The binder covers a surface made mostly of loops, with a few strands and short helices, on a phytanoyl-CoA dioxygenase family protein from Gammaproteobacteria.

The target sequence is: MSKDQLGQNGITGPFDLADRSVAGALSEVVLRLNASKKDDRHVNPELVDRHRDFTVIRKVFSDANLQSATTTSFGAGLLLWRSTFIVKDVHSREASWQHSRLFENGDAPLDIYNGDNHFTVLLAVSGMGFAYIRGSHLPIEGFDRAGLERHVGGFPDSVQEREREMTFEPGQFALFHSSLLHRNQPILRADPPGILMVGRLVRDGTKIPDRFLSPGTVLRLG

The starting 66-residue minibinder is: MKNEKQTFIVEVDGVEEEMNYDKLLDALEWLVENGYIIQADARDFINGAEELDADVDGVKVIIREA

Backbone model:
Amino acid sequence: MSKDQLGQNGITGPFDLADRSVAGALSEVVLRLNASKKDDRHVNPELVDRHRDFTVIRKVFSDANLQSATTTSFGAGLLLWRSTFIVKDVHSREASWQHSRLFENGDAPLDIYNGDNHFTVLLAVSGMGFAYIRGSHLPIEGFDRAGLERHVGGFPDSVQEREREMTFEPGQFALFHSSLLHRNQPILRADPPGILMVGRLVRDGTKIPDRFLSPGTVLRLG
Amino acid sequence: MKNEKQTFIVEVDGVEEEMNYDKLLDALEWLVENGYIIQADARDFINGAEELDADVDGVKVIIREA
Repeated sequence: MSKDQLGQNGITGPFDLADRSVAGALSEVVLRLNASKKDDRHVNPELVDRHRDFTVIRKVFSDANLQSATTTSFGAGLLLWRSTFIVKDVHSREASWQHSRLFENGDAPLDIYNGDNHFTVLLAVSGMGFAYIRGSHLPIEGFDRAGLERHVGGFPDSVQEREREMTFEPGQFALFHSSLLHRNQPILRADPPGILMVGRLVRDGTKIPDRFLSPGTVLRLG
Repeated sequence: MKNEKQTFIVEVDGVEEEMNYDKLLDALEWLVENGYIIQADARDFINGAEELDADVDGVKVIIREA
């Protein structure tokens, strides 16, 4: 496998965690946290940044294979500043195309969307299909990025030809530039639900809003 | 430009929820992941648009400052 796969495609993997059995313990914790949602509204805050207080979640980011893959792919000196979980079932709506989390200009860390500074770890807890547009972390000649982000319906043929899929087994992870266009695939099985962990990484020295500077939210990899 | 000093109203299918900035960011991510909005509209709102107004497959989403 070429070390240049990440640079050309915007994504590399899948890789195995050194301890893949952690996926089972994660699933148990995530399903309990997901079930604590008070209503069926917009977001379950119990799924955000729980690496702060759940050792099993935090251990993912100290896994030897994950640390080695992130160092090889992105270099040393990475900080985890956000973790979330995606939980979907057969009734979940199909995801929209997306890239890294949006932040306000001004004192927001918009510079983390400059593809050299912000990266994502995507770990399958129970597995989910993942589609991406190969190379979309970089400009695509002849197409403006806003057009790619505003996609509703089909892409032009020349962009459609770049669409790729990756599937993960529990305990496998992929690494990608956070500006990569991607979407999680629908879940076609009734049980178990699809569960992914998302870890957001930045290079050391990146400005992170004050709300992320408390102990336990920001973790150094390596 | 939206920021952490503001409060927001997020309405999905007629059900409103008031949120601070941090919850709004999480809600926007969730709405995109679940196909209720497209990310470009979420970005436009954060960057200064007065309102997000979307209707994907009959589910109306309106987001505005409180």

Every structure and outcome here is computed, and none has been confirmed by experiment. Mutations are always in the binder, and each variant is compared with its parent, the best design so far.

Q: Does E4I+E29Q+I46M weaken or strengthen the binder's association with the target?

A: It is predicted to strengthen it, and becomes the parent. Loop residue E4 has no lasting contact, whereas I4 rests against target L110, a sensible hydrophobic pairing. In the first helix, Q29 gives up the salt bridge to target R200, while in the second, M46 meets target F103 as isoleucine did. The new packing may help, but no mutation is tested alone.

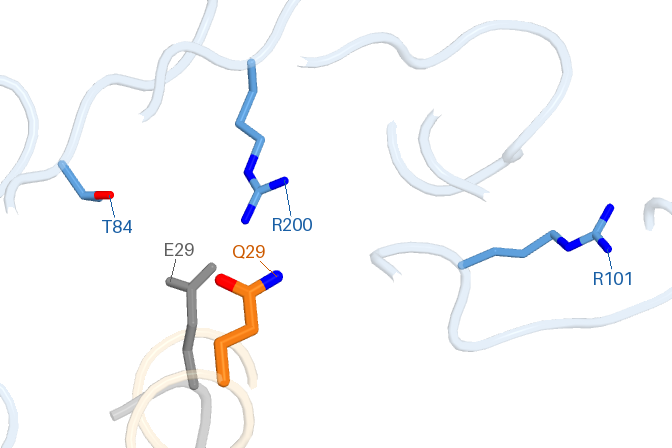
E29Q beside target T84, R101 and R200, with the old side chain gray, the new one orange and the target's residues blue. Dashes in these pictures mark polar contacts in a single prediction; some don't hold up in repeat predictions, and the text doesn't count them.

Q: Does N47E+V59K strengthen the binder's hold on the target?

A: No, predicted binding gets far weaker. N47, in the second helix, hydrogen-bonds to the backbone of target L102, and glutamate, which cannot donate a hydrogen bond, finds no regular partner. Strand residue K59 lies against target R93, which valine only grazed, bringing positive charges together. Either change could be costly.

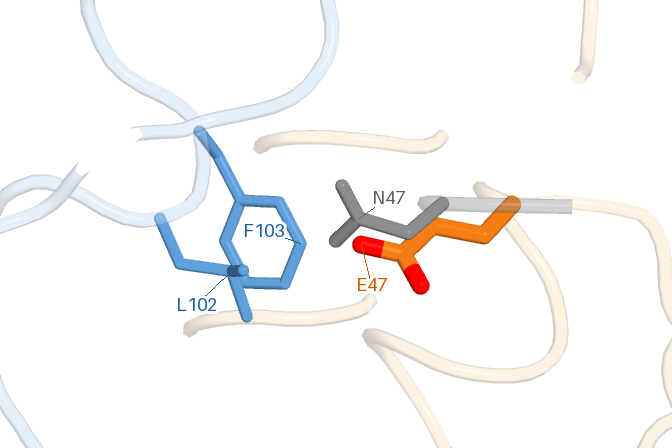
N47E with target L102 and F103.

Q: I38K would impair recognition of the target. True?

A: True, predicted recognition suffers badly. I38, in the loop between the helices, leans on target R150. The variant has no reliable pose, so contacts cannot explain the drop or show that lysine is always unwelcome here.

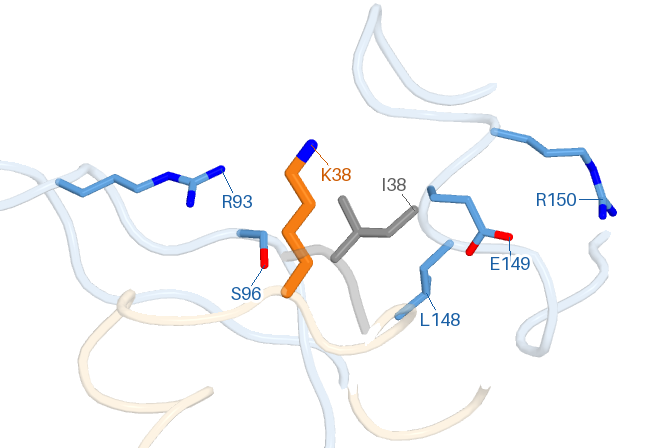
I38K near target S96, E149 and R150.

Q: V32L: keep or toss, binding-wise?

A: Keep; predicted binding improves, making this the parent. Like valine, this first-helix leucine touches target Q98 and shares a backbone hydrogen bond with target S96. The gains lie elsewhere: binder Y21 meets target P109 and L110, and binder D13 forms a salt bridge with target R41. The longer side chain may seat the binder better.

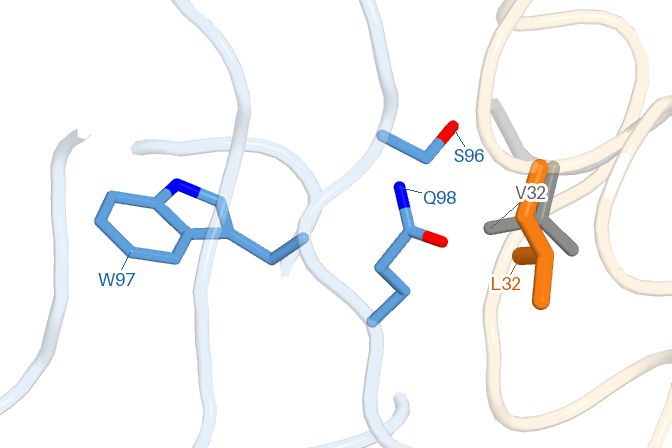
V32L beside target S96, W97 and Q98.

Q: Does N3M+V12W+Y21L weaken or strengthen the association?

A: It weakens it, by prediction. Position 3 stays off the interface, and strand residue W12 touches target R41 as valine did. In the first helix, Y21L trades target P109 and L110 for F212, and the binder's D13 salt bridge also disappears. Losing the broad aromatic ring is a plausible cause, though not an isolated one.

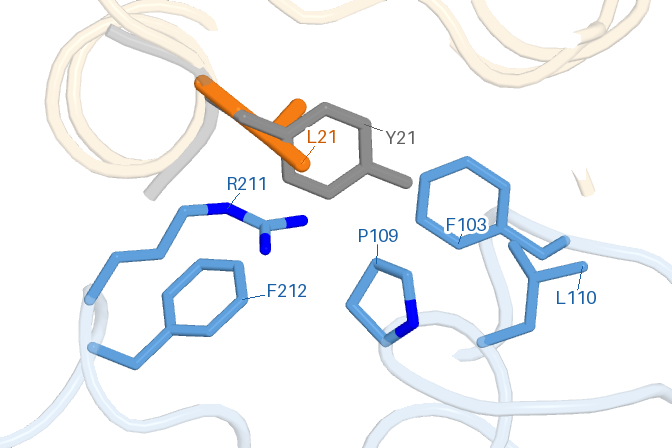
Y21L among target P109, L110 and F212.

Q: Does Y21L+E33K tighten the binder's grip?

A: No, the modelled grip is far weaker, and no trustworthy pose emerges. In the parent, first-helix E33 packs against target I86, forms a salt bridge with target K88 and hydrogen-bonds to target Q98 and N184. Lysine could be repelled by K88, but Y21L also removes the ring that meets target P109 and L110.

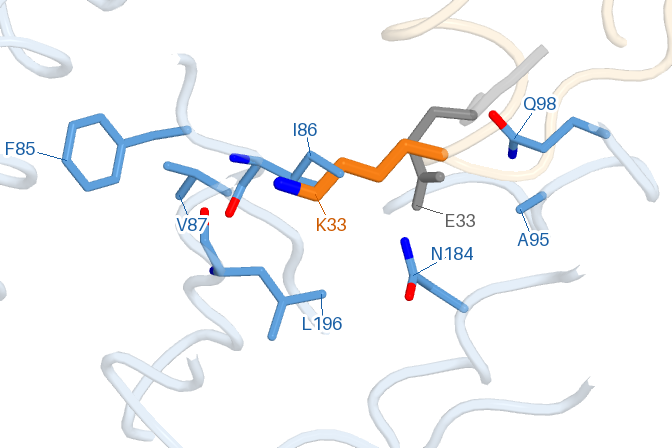
E33K, overlaid on the parent's pose, near target I86, Q98 and N184.

Q: Q29N+E33Q+D57E would impair recognition. True?

A: Not true; predicted recognition stays about steady, and the parent stands. The shorter N29 loses the hydrogen bond that Q29 makes to target R200 in this parent, and loop residue 57 only brushes target R93 either way. Q33 loses the salt bridge and the bonds to target Q98 and N184, but retains target I86 and a backbone hydrogen bond with target K88. In this combination, the charge at 33 seems dispensable.

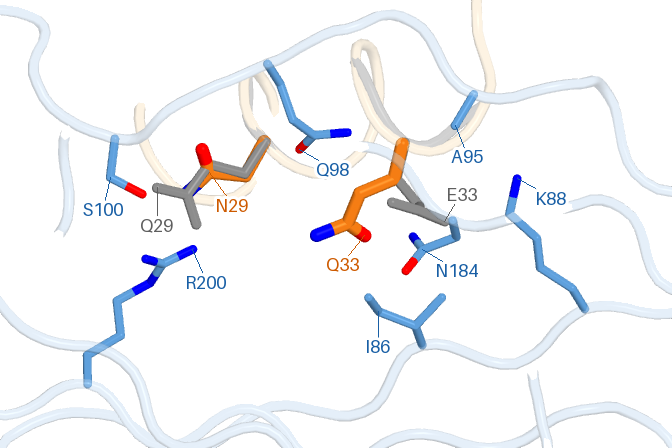
E33Q and Q29N with target I86, K88, Q98, N184 and R200.

Q: E33V: keep or toss?

A: Toss; predicted binding falls sharply, with no dependable pose. Valine is short, branched and unable to hydrogen-bond through its side chain. Since glutamine is tolerated, reach and polarity probably matter more than negative charge near target K88.

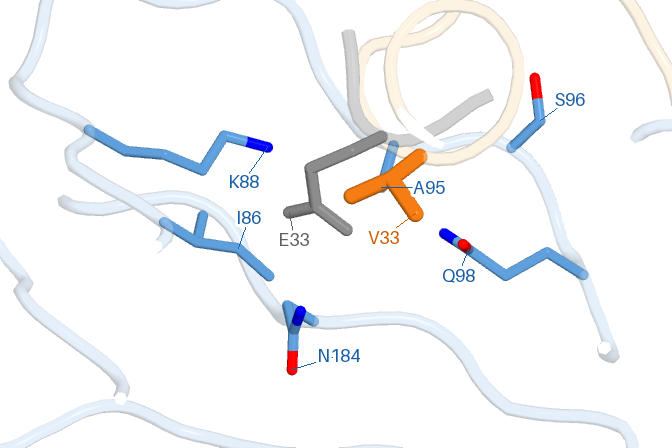
E33V, overlaid on the parent's pose, near target I86, K88 and Q98.

Q: Does Q29E+G35Q+Y36D weaken or strengthen the association?

A: The prediction is that it weakens it. E29 forms salt bridges with target R82 and R200, and loop residue D36 swaps tyrosine's contact with target R93 for a salt bridge to target K88. However, Q35 loses glycine's backbone bonds to target R93 and E94, the binder shifts, and its Y21 leaves target P109 and L110. The new charge pairs apparently fail to make up for the altered fit.

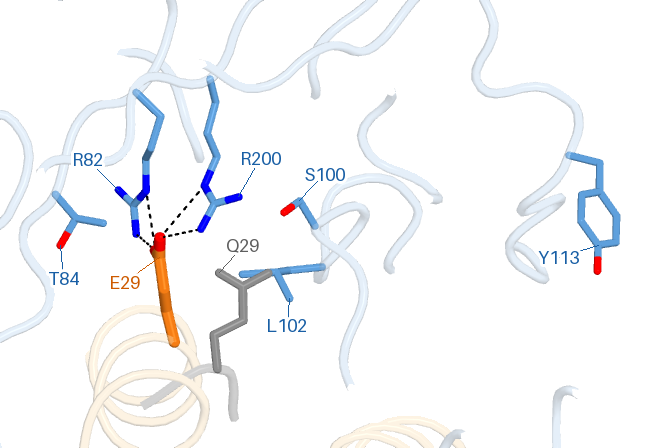
Q29E with target R82, L102 and R200.

Q: Does G35S strengthen the binder's hold?

A: No, the predicted hold is far weaker, and the pose becomes uncertain. G35 sits just past the first helix, bonding through its backbone to target R93 and E94. Glycine can adopt angles that other residues resist, so even a small side chain may upset this turn.

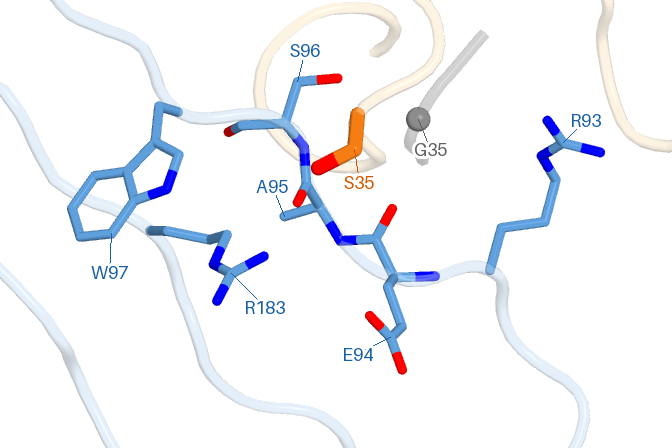
G35S, overlaid on the parent's pose, beside target R93, E94 and A95.

Q: E17N+L25F would impair recognition. True?

A: Not true; predicted recognition improves, and this becomes the parent. Strand residue 17 touches target H42 before and after. In the first helix, F25 keeps leucine's contact with target Y113 and also reaches target L102, though the binder's D13 salt bridge is lost. The larger ring plausibly fills this hydrophobic patch better, but E17N may contribute.

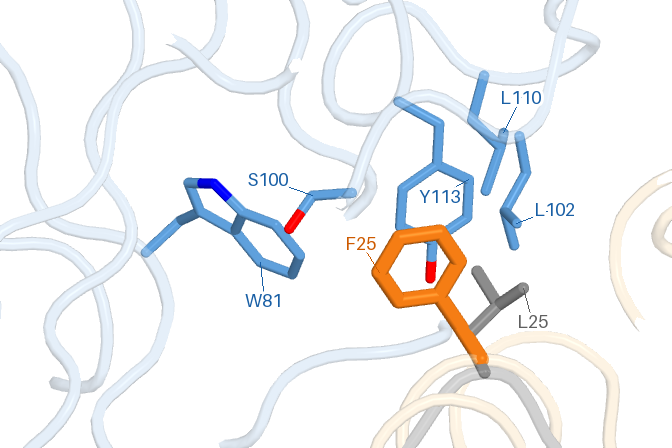
L25F among target L102, L110 and Y113.

Q: E18K+I38K: keep or toss?

A: Either. Predicted binding is about the same, so the parent stays. Strand residue 18 remains off the target, while K38 lies against target R150 and V152 as isoleucine does, perhaps using its hydrocarbon stem. The earlier cost of I38K does not recur. The newer parent or E18K could be responsible, and the contacts do not say which.

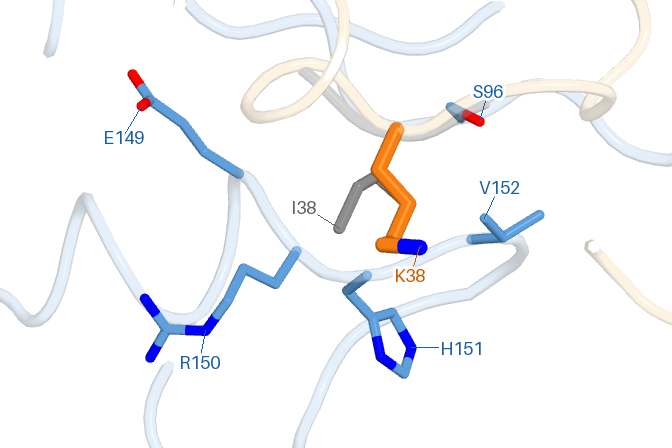
I38K with target R150, H151 and V152.

Q: Does L32F weaken or strengthen the association?

A: It is predicted to weaken it greatly. F32 loses the backbone bond with target S96 and the contact with target Q98, landing on target L102 instead. The binder shifts, and its I4 leaves target P109 and L110. This site seems to have room for leucine but not for a rigid ring.

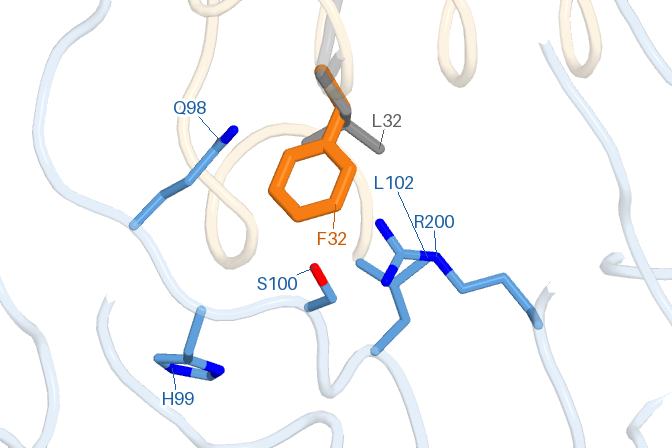
L32F near target Q98, S100 and L102, with the parent overlaid on the new pose.

Q: Does E18K+I38K+D55E tighten the grip?

A: No, predicted binding stays roughly where it was, and the parent is retained. K38 again meets target R150 and V152, while strand positions 18 and 55 make no lasting contact. Binder I4 trades target P109 and L110 for P209, with no evident net effect.

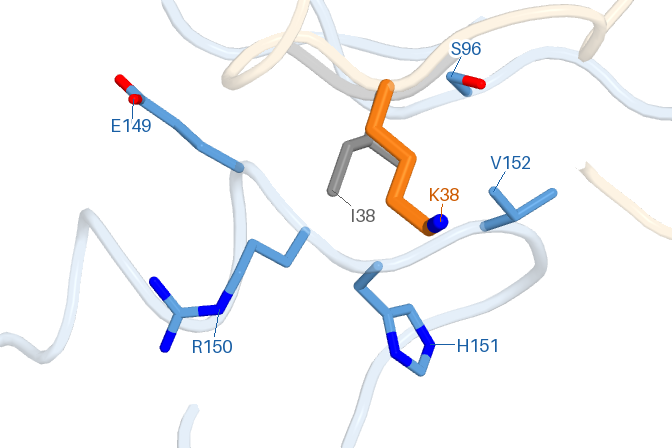
I38K beside target E149, R150 and V152.

Q: I4L+V10R+L28N would impair recognition. True?

A: True, predicted recognition is severely impaired, and no convincing pose remains. In the parent, I4 nestles against target P109, L110 and F212, and strand residue V10 touches target H42. First-helix L28 scarcely reaches target L102 and may mainly support the binder's core. Changing shape at 4, adding charge at 10 or adding polarity at 28 could each hurt.

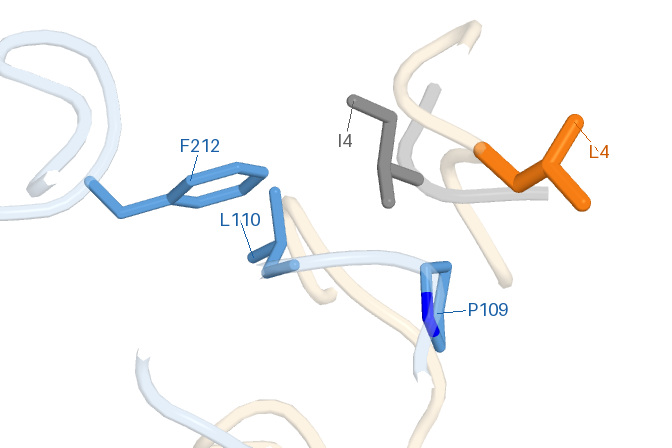
I4L, overlaid on the parent's pose, with target P109, L110 and F212.

The best design carries E4I+E17N+L25F+E29Q+V32L+I46M and is predicted to bind far better than the start, with a confidently modelled interface.

Its sequence is: MKNIKQTFIVEVDGVENEMNYDKLFDALQWLLENGYIIQADARDFMNGAEELDADVDGVKVIIREA

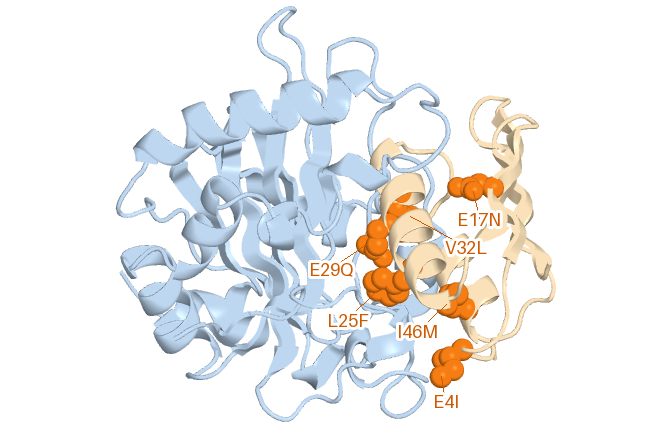
The final complex, with the target pale blue, the binder pale orange and side chains that differ from the start as orange spheres.

For this target, the predictions favor hydrophobic side chains at binder positions 4, 21 and 25, here isoleucine, tyrosine and phenylalanine, covering target L102, P109, L110, Y113 and F212. They also favor leucine at 32 against target Q98, glutamate or glutamine at 33 by target I86 and K88, and glycine at 35 beside target R93. Asparagine at 47 is worth preserving for its bond to target L102, though it is never changed alone.

The predictions argue against phenylalanine at 32, valine at 33 and serine at 35, and less conclusively against leucine at 21 and lysine at 33. Lysine at 38 depends on context and offers no gain. Extra salt bridges do not guarantee better predicted binding here, where packing and backbone fit appear to matter more.